# Side-chain changes in a minibinder against MobC

The target is the mobilisation protein MobC from Lachnospiraceae.

Target sequence: MSNRDKIVLFRMKPEELKLVYDKMEAAGVKNLSAFIRKLVLTGYVIEVDMSDFREIRRLASINSNNLNQYARRANETGSIYKADIENLQKSHQEIIRLLGELLDKFTAMS

Starting binder sequence: NNDVLTYKELIAILKALRKANKKAMSYILESIKSDGGELADALQEAYAEGEESADLFTKLIKVLEKLLKAAEEAEDNN

Backbone model:
Amino acid sequence: MSNRDKIVLFRMKPEELKLVYDKMEAAGVKNLSAFIRKLVLTGYVIEVDMSDFREIRRLASINSNNLNQYARRANETGSIYKADIENLQKSHQEIIRLLGELLDKFTAMS
Amino acid sequence: NNDVLTYKELIAILKALRKANKKAMSYILESIKSDGGELADALQEAYAEGEESADLFTKLIKVLEKLLKAAEEAEDNN
């Protein structure tokens, strides 16, 4: 067991500090050091490369837009084109691949 | 470029992506109902792939929830 004899210094933007004090008020906590220490020691964070999530979002967005276009074209022409289905499947197979990679990564952390 | 996220933030992002994926699946299903003709097999295959991705989203969310629960339990023991 050791004493709390280490000092940690960091800077905050004014709006960040206001949010801290607002959260302290809502919790009924008056000791800033105790509040920050509790949240830091009980908070659980992970460092993530967001490139995979951005690609999944991009592909999901494209699929949604393309399906709207396919539905509109089908209403106008009475048909859905095979090429449109193939483009949807290609994008969806890439989403499945990216999700599999993310699942493997996070499962290895457990 | 890495970001630092809470587990809860990451789980929320994945749930939003799963919801967007399910919306795309609903469009496929409506296409099957309205135009099942010669493309019905291809549309049904696309729907099955959507179900596979939805399952992967759910599995990934569950793994992250287990990691969060394990981290919370370690704190309770301190």

Every structure and effect described here comes from a computer prediction, not a measurement.

## Trial 1: L10Y, F57W and L68M

Q: What happens when the starting binder takes L10Y in helix 1, with F57W and L68M in helix 2?

A: Predicted binding stays about the same, so the start remains the running best. Binder Leu10 touches target Phe53, while tyrosine also reaches Ile46, Val48 and Phe106. Binder Trp57 keeps target Leu99 but trades Ile56 for Ile95, and binder Met68 loses the leucine's contact with target Tyr44. Gains and losses may offset each other.

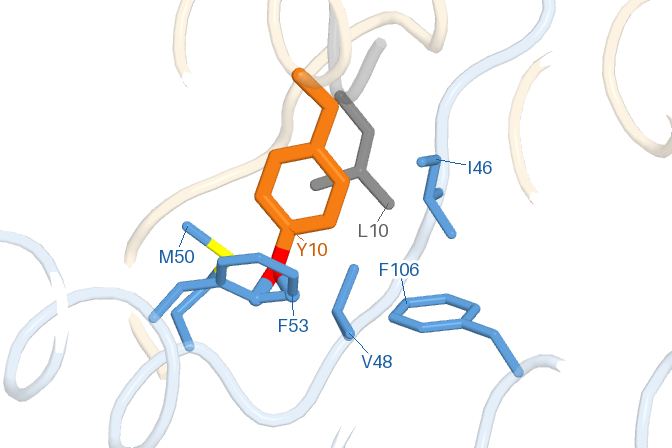
L10Y, with the old side chain in gray, the new one in orange and target residues including Ile46, Val48, Phe53 and Phe106 in blue. Dashes in these pictures mark polar contacts in a single prediction; the text counts only contacts that most of the models share.

## Trial 2: S31L

Q: How does S31L, from a small polar side chain to a larger hydrophobic one in helix 1, affect the complex?

A: It is predicted to improve binding greatly, and this design becomes the running best. Binder Ser31 only grazes target Ile80, whereas leucine nestles against Tyr70, Ala71 and Ile80. The likely reason for the gain is that leucine buries a nonpolar patch that serine is too short and polar to cover.

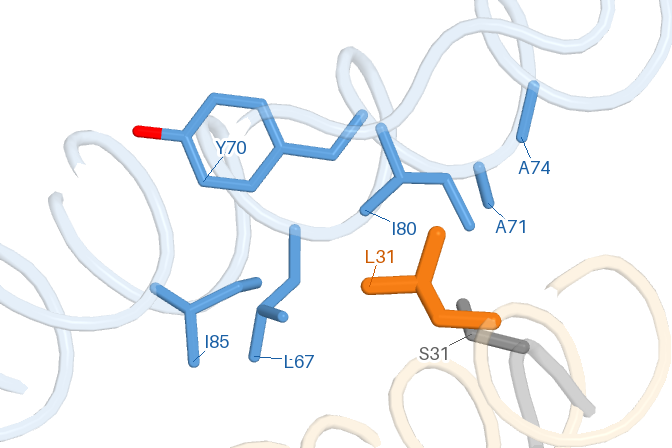
S31L among target Leu67, Tyr70, Ala71 and Ile80.

## Trial 3: L31M

Q: What does the more flexible side chain of L31M do at the same position?

A: The predicted effect is neutral, and Leu31 stays. Methionine meets the same target residues, Tyr70, Ala71 and Ile80, suggesting that this patch accepts a hydrophobic side chain of about this size, branched or not.

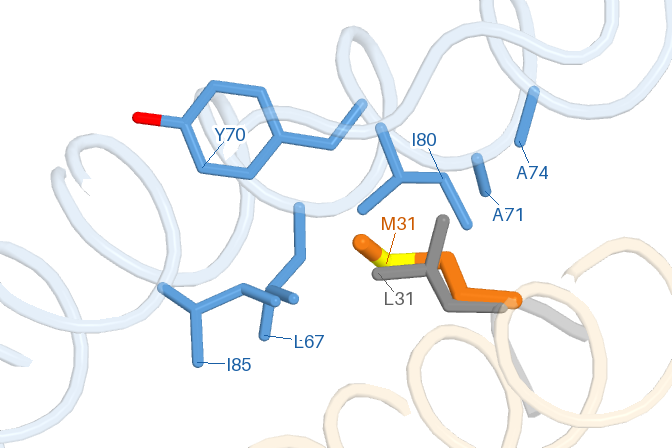
L31M beside target Tyr70, Ala71 and Ile80.

## Trial 4: L10M, S34I and S53L

Q: What follows from combining L10M and S34I in helix 1 with S53L in helix 2?

A: Together they are predicted to stabilize the complex, and all three enter the running best. Binder Met10 retains the leucine's contacts with target Phe53 and Phe106 and adds Ile46. Binder Ile34 rests against target Ala74, Asn75 and Ile80, which serine scarcely reaches. Binder Leu53 exchanges the serine's hydrogen bond to target His92 for packing against His92, Ile95 and Ile96.

Burying more nonpolar surface plausibly explains the gain, though no single change can take the credit.

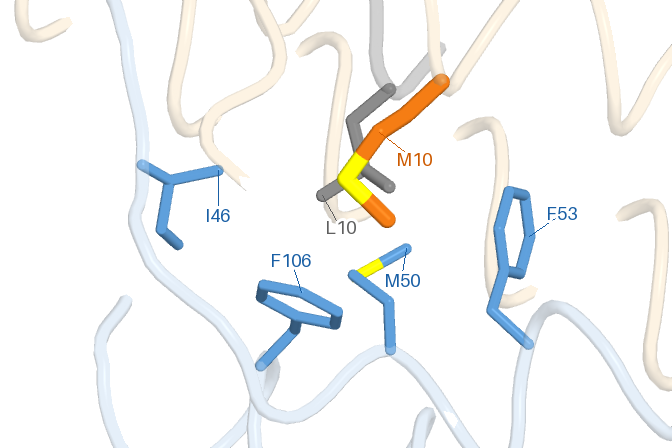
L10M with target Ile46, Met50, Phe53 and Phe106.

## Trial 5: L31R, E49D and E75D

Q: How does the design fare with L31R in helix 1, plus E49D and E75D in helix 2?

A: The combination is predicted to impair binding and is dropped. Binder Arg31 keeps target Ile80 but loses Tyr70 and Ala71. Binder Glu49 hydrogen-bonds to target Gln89, His92 and Gln93, while the shorter aspartate bonds only to Gln93. Binder Asp75 gives up the glutamate's contacts with target Thr42 and Tyr44.

A charge on a nonpolar patch and the reduced reach of both acids could each contribute.

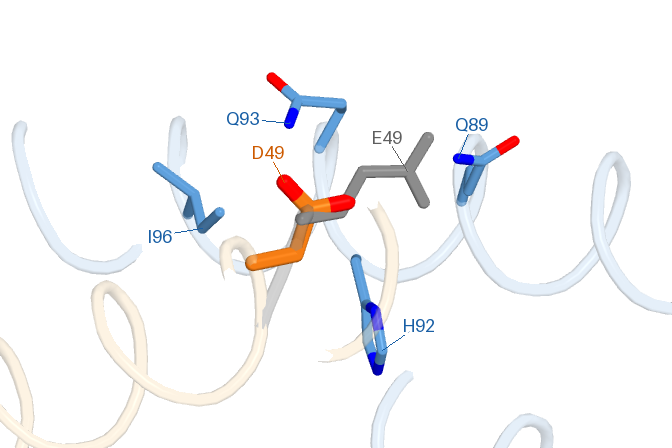
E49D facing target Gln89, His92, Gln93 and Ile96.

## Trial 6: M10Y

Q: What does an aromatic ring do in helix 1 when M10Y is made alone?

A: Predicted binding is essentially unchanged, so Met10 remains. Both side chains touch target Ile46 and Phe53, and tyrosine gains Val48 while losing Phe106. This hydrophobic surface seems to accommodate more than one shape.

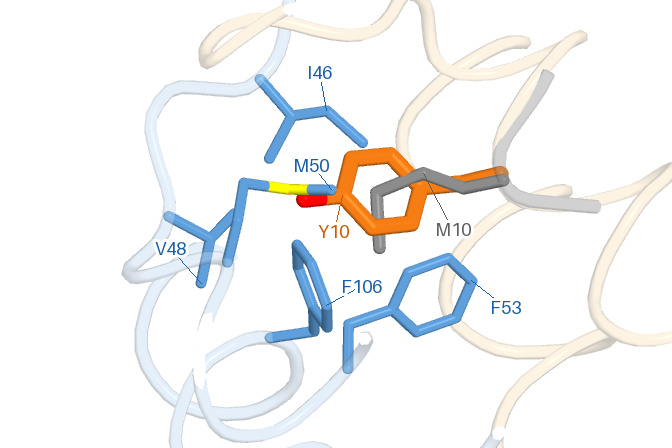
M10Y near target Ile46, Val48, Phe53 and Phe106.

## Trial 7: E52L

Q: Does removing a charge from helix 2 with E52L matter?

A: The change has little predicted effect and is not kept. Glutamate already lies against target Ile96, and leucine finds no further partner. Binder Asn2 and Asp3 also lose hydrogen bonds to target Glu47 and Val48, with no evident net cost.

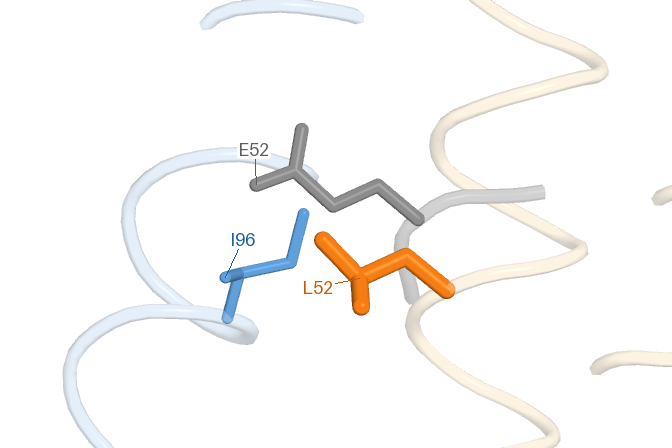
E52L next to target Ile96.

## Trial 8: E45I

Q: What comes of E45I, which replaces an acid in helix 2 with a branched hydrophobic residue?

A: The complex is predicted to be about as stable as before, and Glu45 stays. Its hydrogen bond to target Gln89 becomes a packing contact with isoleucine. That glutamine also loses its bond to binder Glu49 and gains one to the backbone of binder Ala42, perhaps an even exchange overall.

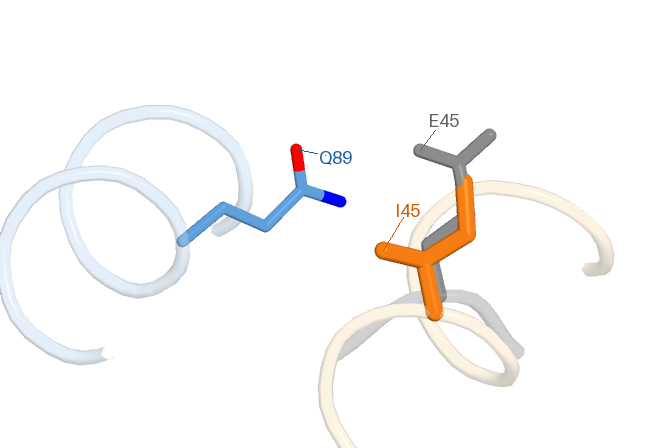
E45I alongside target Gln89.

## Trial 9: D3L

Q: How does the binder respond to D3L, near its N terminus?

A: Predicted binding holds steady, and the change is set aside. Binder Asp3 touches target Met50 and shares a backbone hydrogen bond with Val48, while leucine merely brushes target Gly43. Binder Asn2 and Val4 lose contacts too, which suggests that this tip contributes little.

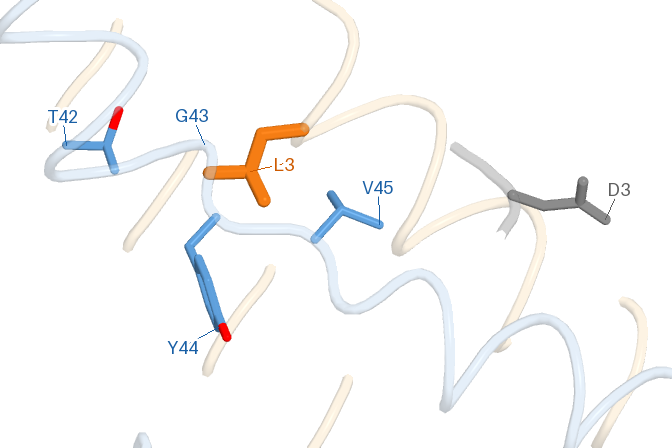
D3L near target Thr42, Gly43, Tyr44 and Val45, with the old binder overlaid on the new pose.

## Trial 10: L17A

Q: What is the result of shortening a side chain midway along helix 1 with L17A?

A: The predicted effect is positive, and Ala17 joins the running best. Like leucine, alanine touches target Arg57. Elsewhere, binder Tyr7 gains contact with target Phe106, and binder Glu9 and Met10 with target Met50, while binder Asn2 and Asp3 lose their hydrogen bonds to the target.

A smaller residue may let helix 1 settle differently, although the local contact alone does not explain the gain.

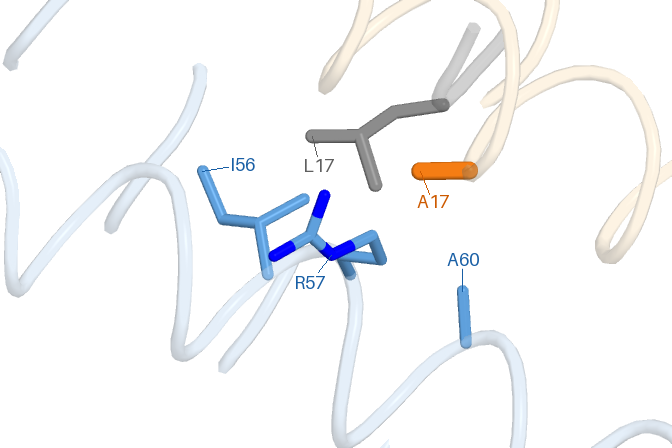
L17A opposite target Ile56, Arg57 and Ala60.

## Trial 11: L60Y

Q: What happens when L60Y puts a larger, aromatic side chain into helix 2?

A: It is predicted to destabilize the complex, so Leu60 is retained. Tyrosine keeps the leucine's contacts with target Leu102, Leu103 and Phe106 and adds Phe53. However, binder Tyr7 loses target Phe106, and binder Leu67 loses target Ser110. The ring and its polar hydroxyl may fit this hydrophobic site poorly and displace nearby packing.

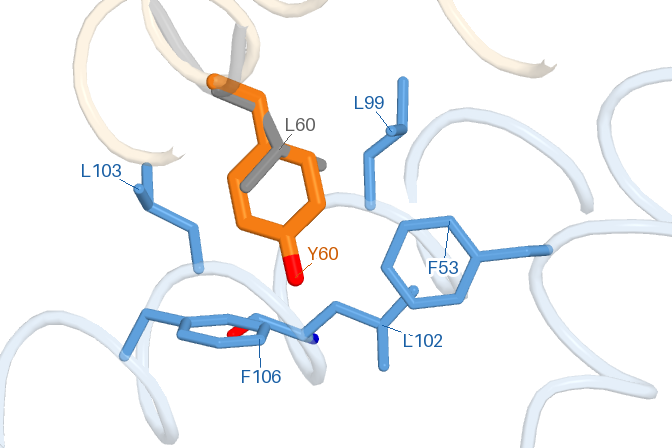
L60Y among target Phe53, Leu102, Leu103 and Phe106, with the old binder overlaid on the new pose.

## Trial 12: E9K, A17S and A74M

Q: What is the joint effect of E9K and A17S in helix 1 and A74M in helix 2?

A: The predicted effect is neutral, and none is carried forward. Binder Lys9 loses the glutamate's salt bridge to target Arg54 and most of its contact with Met50. Binder Ser17 only skims target Ile56, Arg57 and Ala60, whereas alanine sits against Arg57. Neither residue at binder position 74 engages the target consistently. The contacts do not explain why these losses are tolerated.

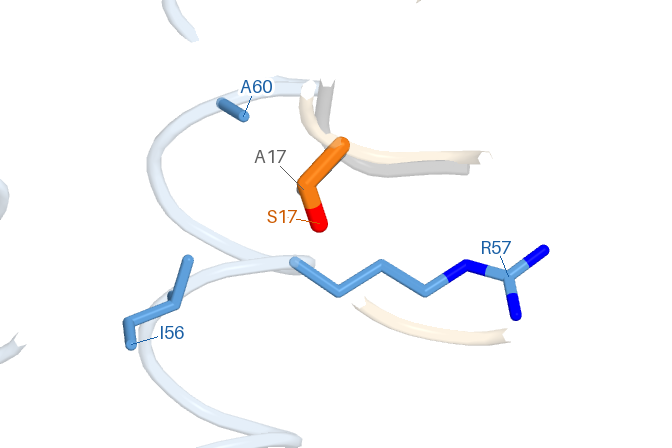
A17S with target Ile56, Arg57 and Ala60.

## Trial 13: L56I

Q: Does moving a side-chain branch with L56I, in helix 2, make a difference?

A: Binding is predicted to remain similar, and Leu56 stays. Leucine spans target Ile96 and Leu99, while isoleucine keeps only Leu99. Other binder residues also cover target Ile96, which may cushion the loss.

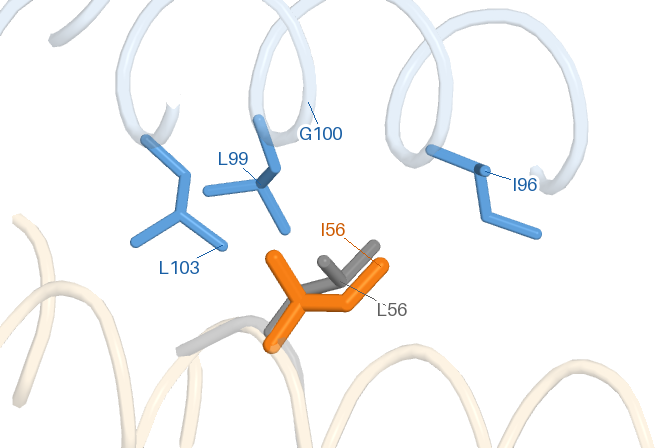
L56I beside target Ile96, Leu99 and Leu103.

## Trial 14: I13V

Q: What does trimming one carbon with I13V do in helix 1?

A: Predicted stability is much the same, so the running best keeps Ile13. Valine still reaches both of isoleucine's target partners, Phe53 and Arg57, so the extra carbon appears dispensable.

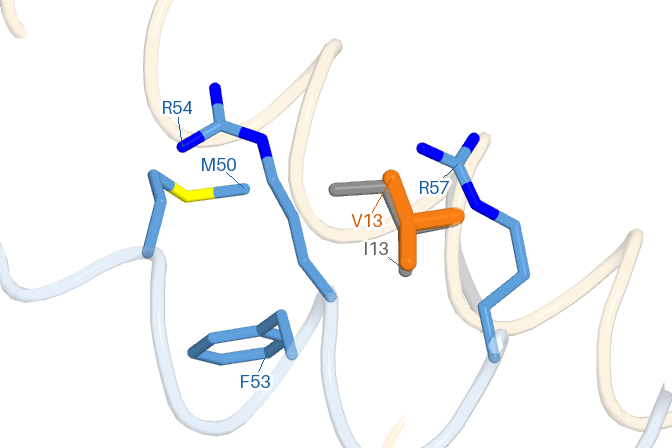
I13V near target Phe53 and Arg57.

## Trial 15: G50S

Q: How does adding a small side chain to helix 2 with G50S turn out?

A: No appreciable effect on binding is predicted, and Gly50 remains. Glycine and serine both make only glancing contact with target His92, so the added hydroxyl seems to find no useful partner.

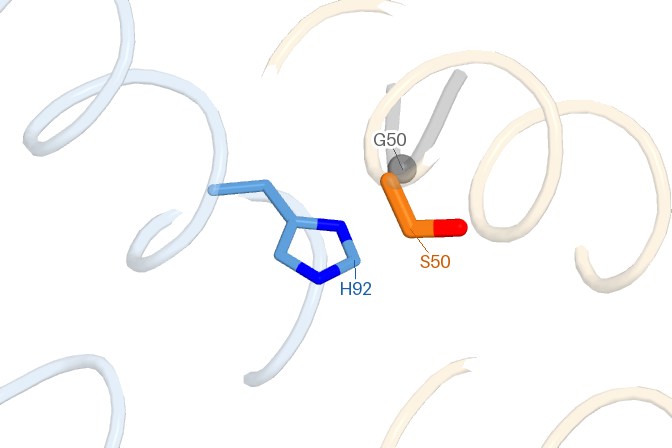
G50S next to target His92.

## Trial 16: D3F

Q: What does D3F, an aromatic ring at the beginning of helix 1, do to the complex?

A: It leaves predicted binding about where it was and is not adopted. In the running best, binder Asp3 only brushes target Tyr44 and Ile46, and phenylalanine forms no lasting contact. A hydrophobic ring presumably offers little without a surface to cover.

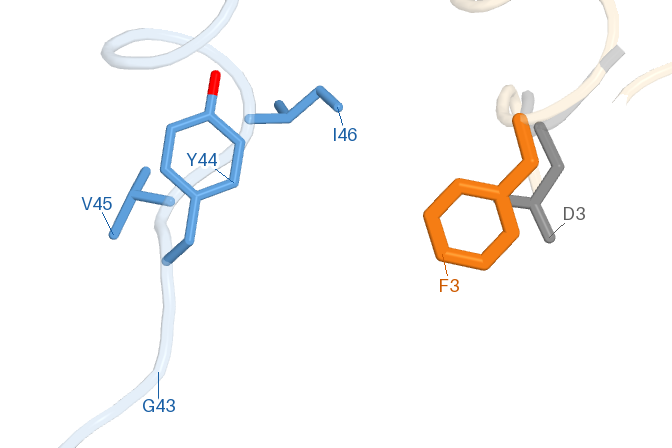
D3F with target Gly43, Tyr44, Val45 and Ile46.

## Trial 17: I13D

Q: What happens when I13D introduces a negative charge into helix 1?

A: The predicted effect is neutral, and Ile13 stays. Aspartate preserves the contacts with target Phe53 and Arg57 and adds a salt bridge to Arg57. That attraction may just repay the cost of partly burying a charge and giving up nonpolar surface.

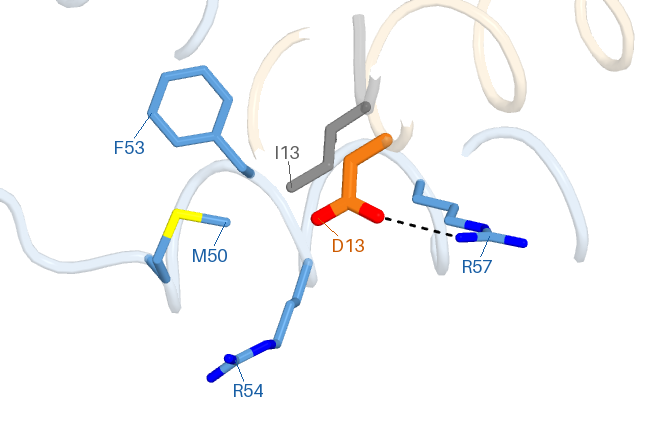
I13D facing target Phe53, Arg54 and Arg57.

## The design with L10M, L17A, S31L, S34I and S53L

The overall best is the design from trial 10, whose accumulated changes are predicted to improve binding greatly over the start.

Final binder sequence: NNDVLTYKEMIAILKAARKANKKAMSYILELIKIDGGELADALQEAYAEGEELADLFTKLIKVLEKLLKAAEEAEDNN

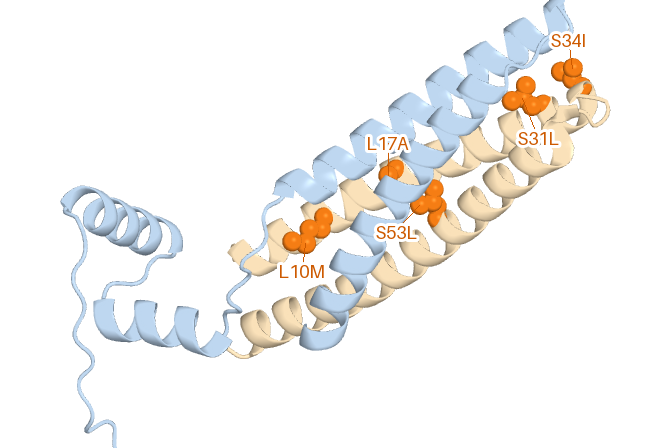
The final complex, with the target in pale blue, the binder in pale orange and the side chains that differ from the start as orange spheres.

## What MobC wants from a binder

The predictions favor a long hydrophobic face built from both binder helices. The clearest preference is for leucine or methionine at binder position 31, against target Tyr70, Ala71 and Ile80. Binder Met10, Ile34 and Leu53 are favored as a group, covering the target around Phe53, Ile80 and Ile96 respectively. Binder Tyr7, Leu60, Val63, Leu64 and Leu67 gather around target Phe106, though of these only position 60 is varied.

Size needs to match the site: the predictions favor a small residue such as alanine at binder position 17, and leucine over tyrosine at 60. Among polar contacts, binder Glu49 reaches target Gln89, His92 and Gln93, but its contribution is never isolated.

The predictions argue against serine at binder position 31, tyrosine at 60, and Arg31 combined with shortened acids at 49 and 75. Extra hydrophobicity at binder positions 3, 45 and 52 brings no predicted gain, so nonpolar side chains appear most useful where they cover nonpolar target surface that would otherwise stay exposed.